A binder for this site on the head-tail adaptor of Roseibium alexandrii has to cover a chemically mixed surface. The target presents the aromatic rings of a tryptophan and a phenylalanine beside small polar side chains, with arginines nearby and a loop of glutamates and glycines along one edge. The problem is to bury what is oily without leaving polar or charged groups short of partners. Every structure and outcome here is a model's prediction, and none comes from an experiment.

The target sequence is: MLDVSLAVGALAKTVVLKTRDAGEYDQNGNWIAGAETSQNIQATVQPMRGRQLEDLPEGIRTEAKWLIWSRWDLAVDDHIETGGETYRVMYVWPREEGGFTRGVLGLTS

The starting design, an 89-residue helical minibinder, is: GPAEMDEEEEEEIRAMVMLMLADYLISQGISAEEAEAKLAGMSREEKIAISKQMKKHLKKQLKQATDPKERKRLKSQLKYIEMFLADLQ

This is the structural model for those sequences.
């Protein structure tokens, strides 16, 4: 019999990782935004629990919604598109020794 | 304690192993979308079987790896698979 947590829990799924290169100023002082790239990655996405929320900096706690795991590096302000929604990466822990990254997603305005 | 995983640890192990299973399936030549669907449709027993195959694959990679960072990564991944399997069996 399947464990219910395994049947409905954090299954790997495809999400879209959107990243942006650093911007720069041109010779006239105008800001030029960096290029945005999108790539499909595998991730597990699950609701954040109360204990996990308490460990976050207070400034992001109310906007945090999802815990994400991925083999790809994630950076704060990267975006994750999944389930018809786009989320912002709000927090990233140091990379795990097995080559995984854990992060926090919140809704964009 | 050393003999116990708390709920958070169990969730972390499961999340990481599911990612490893997805990558393993993709390495066998199917699309990421097909891998997702296949994992969602696998029974507990099927997940155990594929995890054992992945464990064998990773053990072969570890025997051939010479880079210390890669060896450490592989050892961690094997540990997570073993913990996952122990929880399921």
């Amino acid at each position: 019999m399947l464990d219910v947590s395994l049947a409905v829990g954090a299954l790997a799924k495809t999400v879209v990782l959107k990243t942006r290169d650093a911007g720069e100023y041109d010779q006239n002082g105008n800001w030029i935004a960096g290029a945005e790239t999108s790539q499909n990655i595998q991730a597990t996405v699950q609701p954040m629990r109360g204990r996990q929320l308490e460990d976050l900096p207070e400034g992001i706690r109310t906007e945090a919604k999802w815990l994400i795991w991925s083999r790809w590096d994630l950076a704060v302000d990267d975006h994750i598109e999944t389930g018809g929604e786009t989320y912002r990466v709000m927090y990233v822990w140091p990379r795990e020794e097995g080559g995984f990254t854990r992060g926090v997603l919140g809704l964009t305005s | 304690g050393p003999a116990e995983m708390d709920e958070e640890e169990e969730e972390e192990i499961r999340a990481m192993v599911m990612l490893m299973l997805a990558d393993y399936l993709i390495s066998q030549g199917i699309s990421a979308e097909e891998a997702e669907a296949k994992l969602a449709g696998m029974s507990r027993e099927e997940k155990i079987a594929i995890s054992k195959q992945m464990k064998k694959h990773l053990k072969k990679q570890l025997k051939q790896a010479t880079d210390p960072k890669e060896r450490k990564r592989l050892k961690s991944q094997l540990k997570y698979i073993e913990m996952f399997l122990a929880d399921l069996q």

Each step makes one or two substitutions in the parent sequence, meaning the best design so far.

The first step is A40E, in the binder's second helix, where alanine only grazes target L11. Predicted engagement of the target persists essentially unchanged. The longer glutamate rests against L11, but a charged side chain probably gains little from meeting a leucine. The parent sequence stays.

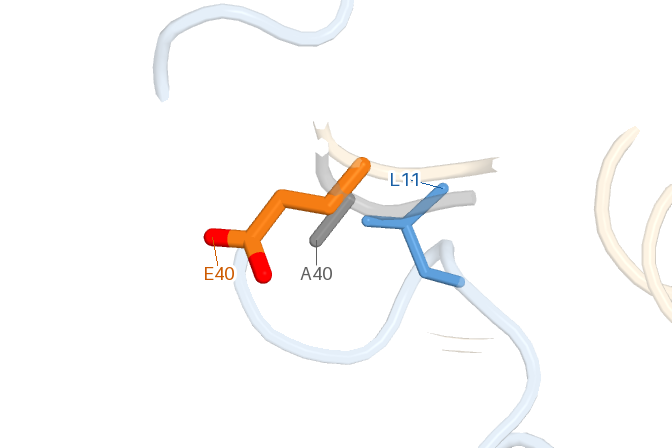
A40E beside target L11, with the old side chain in gray, the new one in orange and target residues in blue. In every panel, a dashed line is a polar contact in that particular model; the description keeps to bonds found in a majority of the models.

Next come E12D and L88F. E12, in the first helix, lies against target W69 and forms a salt bridge with target R102, while L88, in the fourth, touches target L6. Predicted binding goes down, and the pair is dropped. D12 keeps the salt bridge, adds one to target R95 and hydrogen bonds to W69, but F88 finds no stable partner, and binder M16 and M18 lose some packing. Lost nonpolar contact may outweigh the polar gains, though either substitution could be responsible.

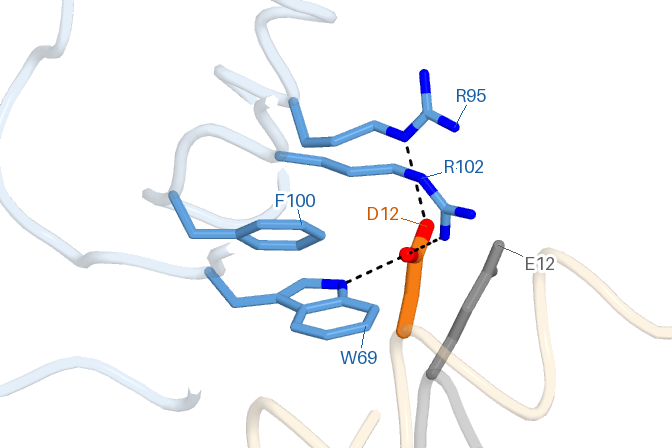
E12D with target W69, R95, F100 and R102.

A15Y enlarges a first-helix alanine that sits against target T44 and W69. In this variant, the binder's modelled hold is weaker. Tyrosine keeps both neighbors and reaches target A10 and Q46, while binder E11 loses its packing on target R49. Touching more of the target is not always useful: the ring probably keeps the helix from seating as it did. Alanine is retained.

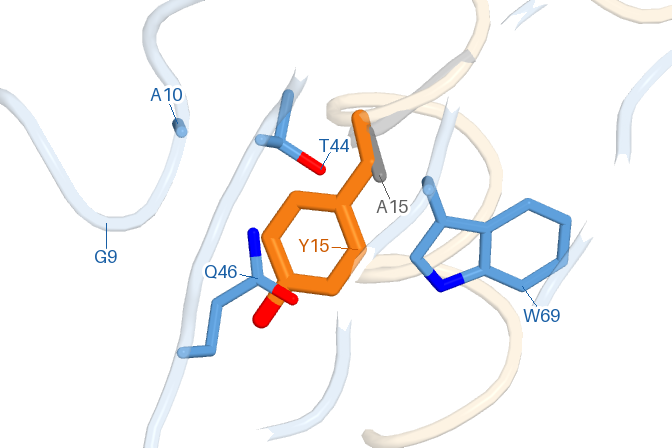
A15Y with target A10, T44, Q46 and W69.

R14S shortens the neighboring arginine, which leans on target L6. The model reports essentially unaltered binding. Serine makes no lasting contact, and binder M18 also slips off target L11, so these contacts appear dispensable here. With nothing gained, R14 stays.

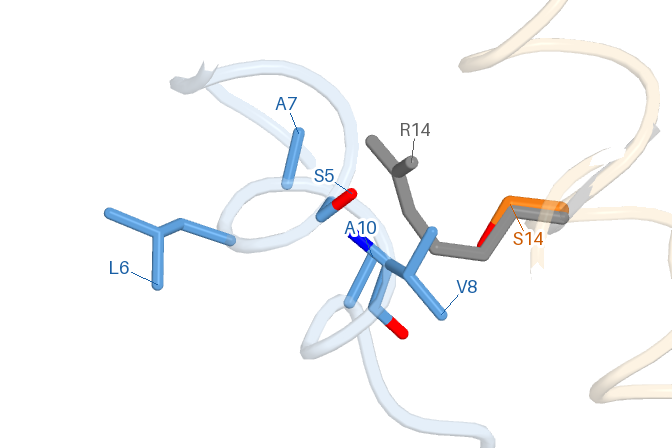
R14S near target S5, L6, A7, V8 and A10.

The following step combines L19Q and E36V. L19, in the first helix, nestles among target Q42, A43, T44, W69, S70 and F100. E36, in the second, lies on target K13 and hydrogen bonds to the backbone of target T14. The predicted outcome is a large loss of affinity, and both are discarded. The model cannot place this variant reliably, so there are no new contacts to read. Burying a polar amide beside aromatic rings is a plausible cause, but valine also removes a hydrogen-bonding side chain.

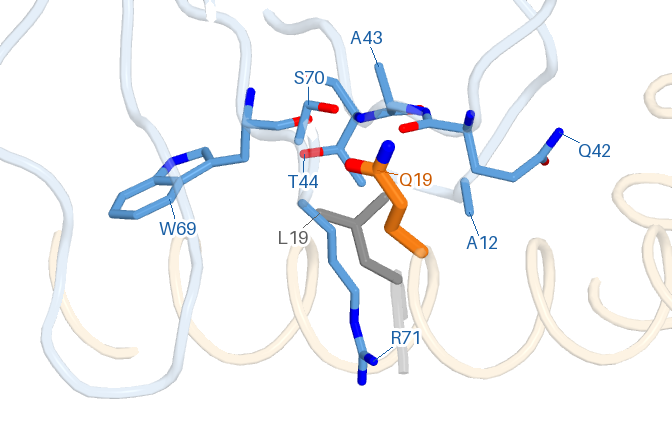
L19Q laid onto the parent's pose, among target A12, Q42, A43, T44, W69, S70 and R71.

E11Q and R73E are tried together. E11, in the first helix, packs and forms a salt bridge with target R49, and R73, in the fourth, touches target G98. The variant is predicted to bind more strongly than the parent sequence. Q11 leaves R49 to hydrogen bond with target Q52 and lie against target Q46 and W69. E73 touches both G98 and G99 of the target's loop, and binder S76 and Y80 add contacts with that loop. A neutral amide may sit more comfortably beside W69, and glutamate may avoid repulsion from target R71, but the credit cannot be divided. Both substitutions enter the parent sequence.

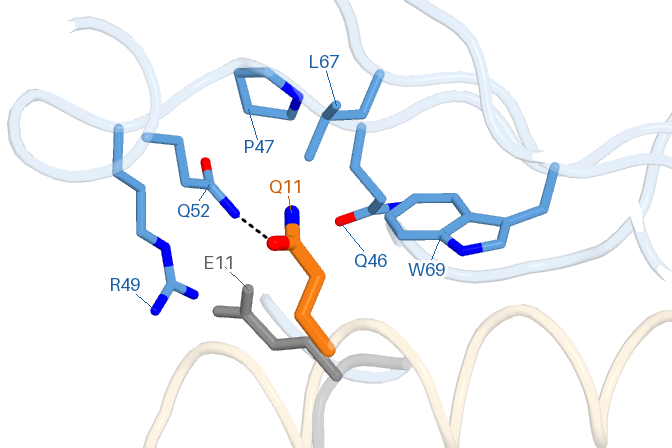
E11Q with target Q46, P47, R49, Q52, L67 and W69.

Y80H alters a fourth-helix tyrosine that hydrogen bonds to target E96 and covers target E96, G98 and F100. Modelled engagement of the target wanes. Histidine only brushes E96, which suggests that the smaller ring cannot span the distance or replace the tyrosine's hydroxyl. Y80 is kept.

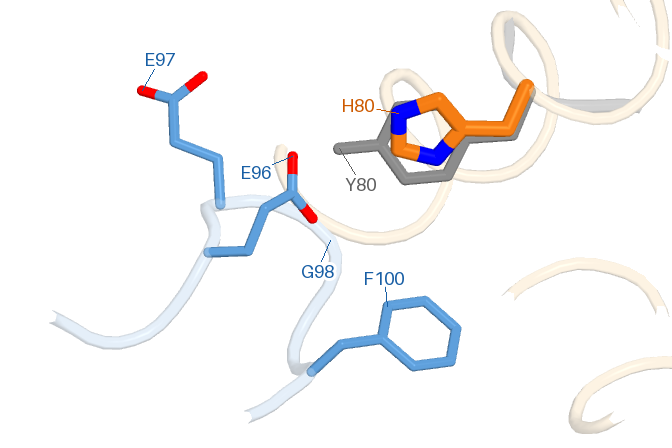
Y80H with target E96, E97, G98 and F100.

L19Q is now paired with A32Y. L19 still occupies its pocket by target W69 and F100, while A32, in the second helix, makes glancing contact with target T14 and Q42. Predicted binding falls sharply, and the parent sequence stands. Again no trustworthy pose emerges. Two such results with different partners cast suspicion on glutamine at position 19, although the bulky Y32 could contribute.

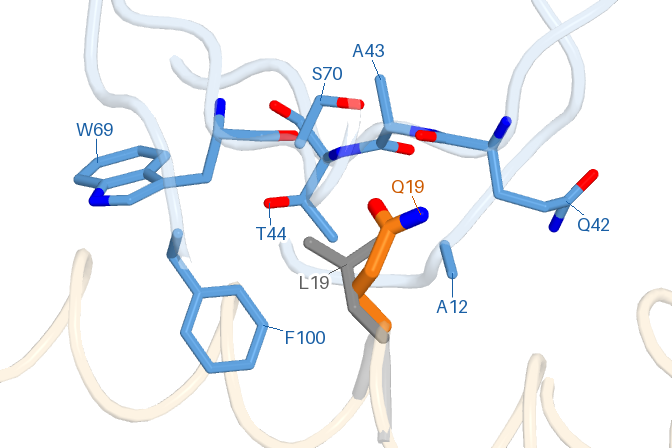
L19Q laid onto the parent's pose, among target A12, Q42, A43, T44, W69, S70 and F100.

The next substitutions are E8H and K47M. E8, in the first helix, touches target Q52 and sits near the like charge of target D55. K47, in the third, scarcely reaches target L11. The binder's computed hold is about the same. H8 lies against target R51 and Q52, and M47 has no consistent contact. Removing the like-charge pairing brings no evident benefit, perhaps because water already screens it. Neither change is adopted.

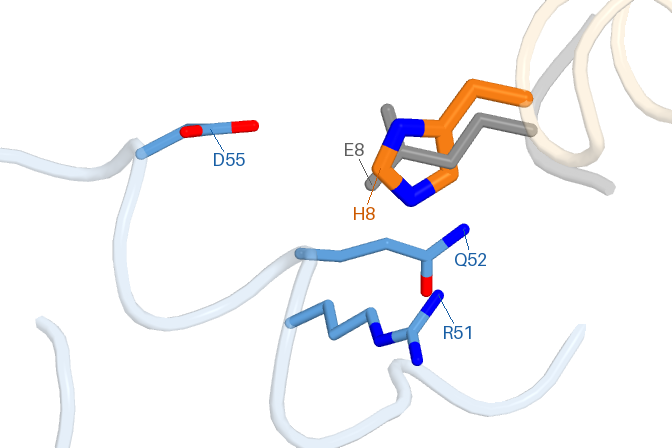
E8H with target R51, Q52 and D55.

A15I comes with E73R, which restores the starting arginine. A15 sits against target T44 and W69, and E73 against target G98 and G99. The model predicts impaired binding, so both are set aside. I15 adds contact with target A10, but binder Q11 loses its contact with target Q46 and its hydrogen bond to target Q52. R73 keeps the glycine contacts while bringing positive charge close to target R71. Crowding at position 15 would agree with A15Y, yet charge repulsion is also a credible explanation.

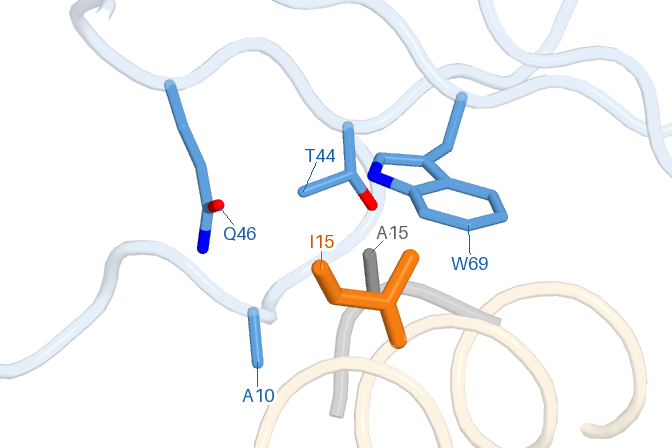
A15I with target A10, T44, Q46 and W69.

Another step joins A22T and E73D. A22, in the first helix, is in faint contact with target A12 and Q42, while E73 lies along the target's two loop glycines. The predicted outcome is no appreciable change in affinity. T22 settles against Q42, and the shorter D73 keeps only G98. Binder Y80 trades its hydrogen bond to target E96 for one to the backbone of target E97. Small gains and losses may cancel, and the parent sequence is unchanged.

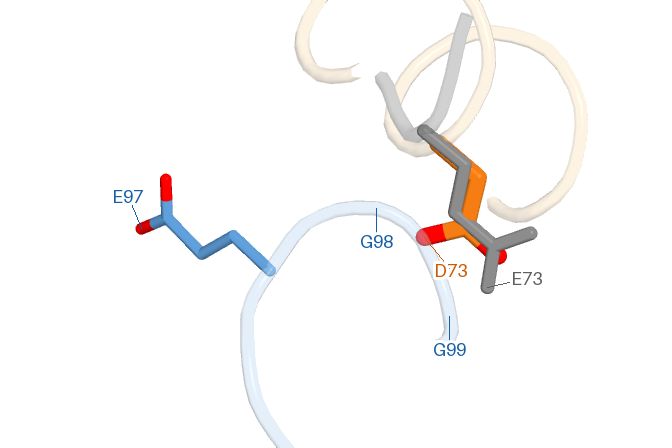
E73D beside target E97, G98 and G99.

E36Q and Q77D act on separate helices. E36 lies on target K13 and hydrogen bonds to target T14, including its backbone. Q77, in the fourth helix, rests on target G98 and hydrogen bonds to its backbone. The variant is predicted to bind far less strongly than the parent sequence, and is dropped. Q36 keeps K13 but loses the bonds to T14, while D77 leaves G98 for a salt bridge with target R71. Aspartate cannot donate a hydrogen bond to a backbone carbonyl as glutamine can. The new salt bridge seems a poor exchange for the lost bonds, though which loss matters more is unresolved.

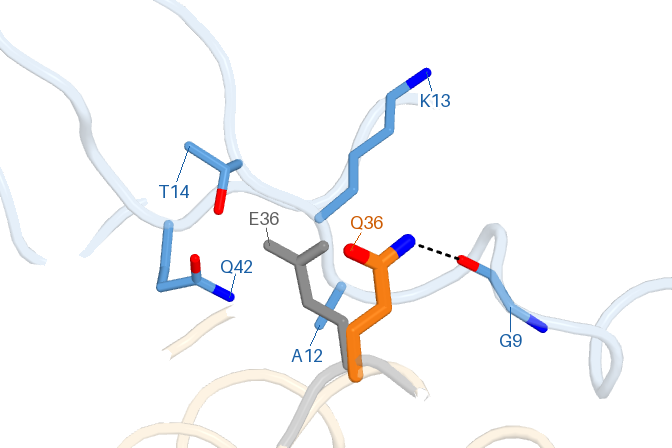
E36Q with target G9, A12, K13, T14 and Q42.

Then come M18L and E73H. M18, in the first helix, packs against target L11, and E73 against target G98 and G99. Predicted engagement of the target wanes steeply, and neither is kept. L18 only skims target L11 and A12, whereas H73 keeps both glycines and adds target E97. Binder L19, D23 and Y80 each lose some packing. A branched leucine or the loss of negative charge could disturb the fit, but the contacts do not explain so large a drop, especially as M18 leaves L11 harmlessly in the R14S variant.

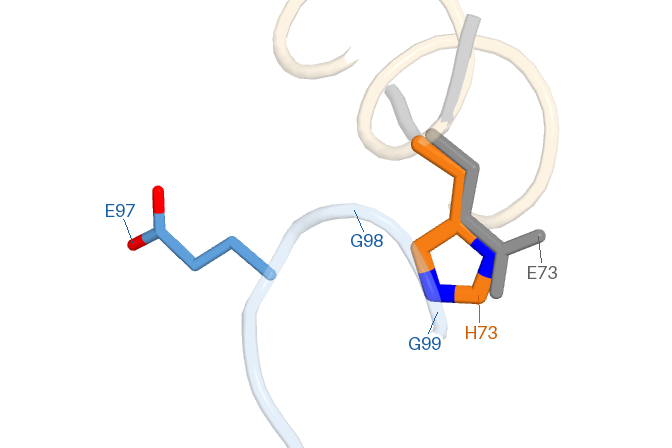
E73H beside target E97, G98 and G99.

Q11R and M16T both fall in the first helix. Q11 hydrogen bonds to target Q52 and touches target Q46 and W69, while M16 lies across target E96 and F100. Computed binding goes down a long way, and the pair is rejected. No dependable pose is found. Arginine would bring positive charge near target R49, and the short threonine would probably uncover F100, so either could do the damage.

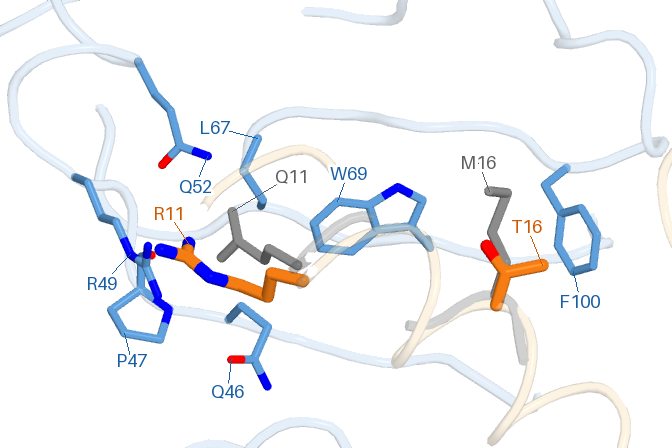
Q11R and M16T laid onto the parent's pose, with target Q46, P47, R49, Q52, L67, W69 and F100.

L19H is made alone, replacing the leucine enclosed by target Q42, A43, T44, W69, S70 and F100. The binder's predicted hold is much weaker, and leucine stays. The model again cannot settle on a pose, and this time position 19 alone is responsible. Together with the glutamine variants, this suggests that the pocket cannot repay a polar side chain for leaving water.

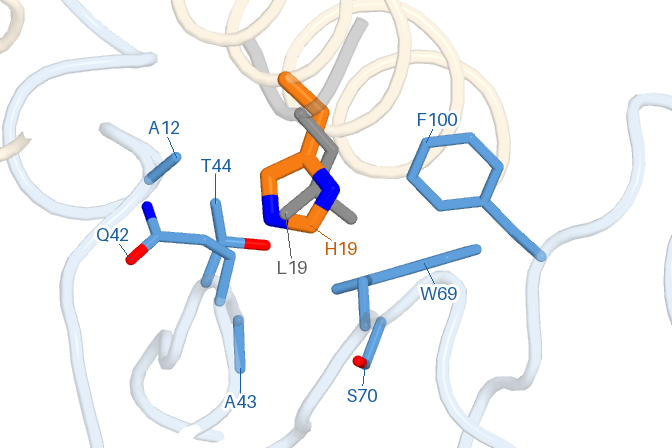
L19H among target A12, Q42, A43, T44, W69, S70 and F100.

L19I changes the same leucine, in the same pocket, to its isomer. The model reports improved binding. Isoleucine keeps target A43, T44, W69 and F100 while giving up target Q42 and S70. Binder I26 now packs on Q42, and binder Y80 leaves F100 but gains a hydrogen bond to the backbone of target G98. The side chain remains nonpolar and the same size, so its shape is the likely advantage. I19 enters the parent sequence.

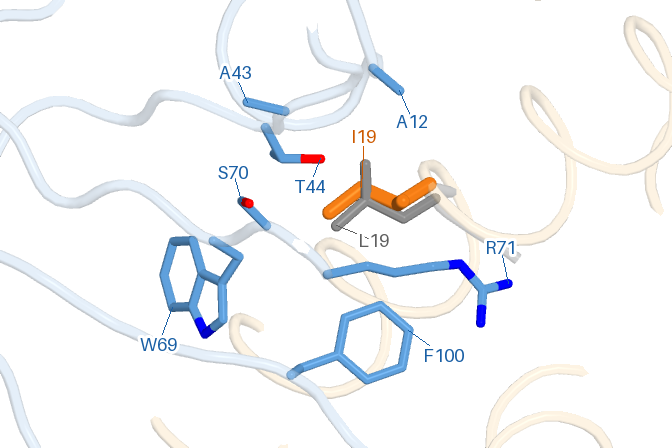
L19I among target A12, A43, T44, W69, S70, R71 and F100.

The best design overall carries E11Q, L19I and R73E. It is predicted to bind far better than the starting design, with a confidently modelled interface.

Its sequence is: GPAEMDEEEEQEIRAMVMIMLADYLISQGISAEEAEAKLAGMSREEKIAISKQMKKHLKKQLKQATDPKERKELKSQLKYIEMFLADLQ

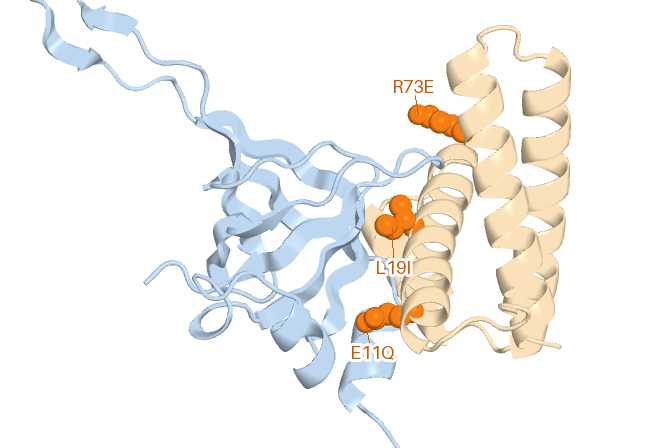
The final complex, with the target in pale blue, the binder in pale orange and side chains that differ from the start as orange spheres.

The predictions favor a binder whose first helix presents a compact nonpolar face to target T44, W69 and F100. Position 19 wants an aliphatic side chain, with isoleucine ahead of leucine, and position 15 does best as alanine among the residues tried. Binder M16 and M20 help cover F100. Along the target's loop from E96 to G99, the predictions favor tyrosine at binder position 80 and, less certainly, glutamine at 77, both able to hydrogen bond to the loop. Glutamine at 11 and an acidic residue at 73 are favored too, although neither is tested alone. Around this core, binder E7 and D23 pair with target arginines, and E36 rests on target K13.

The predictions argue against polar side chains at binder position 19, bulk at 15 and histidine at 80, and more tentatively against positive charge at 11 or 73 and trading backbone hydrogen bonds for a salt bridge. Binder positions 8, 14, 22, 40 and 47 appear tolerant of the substitutions tried, with no predicted gain.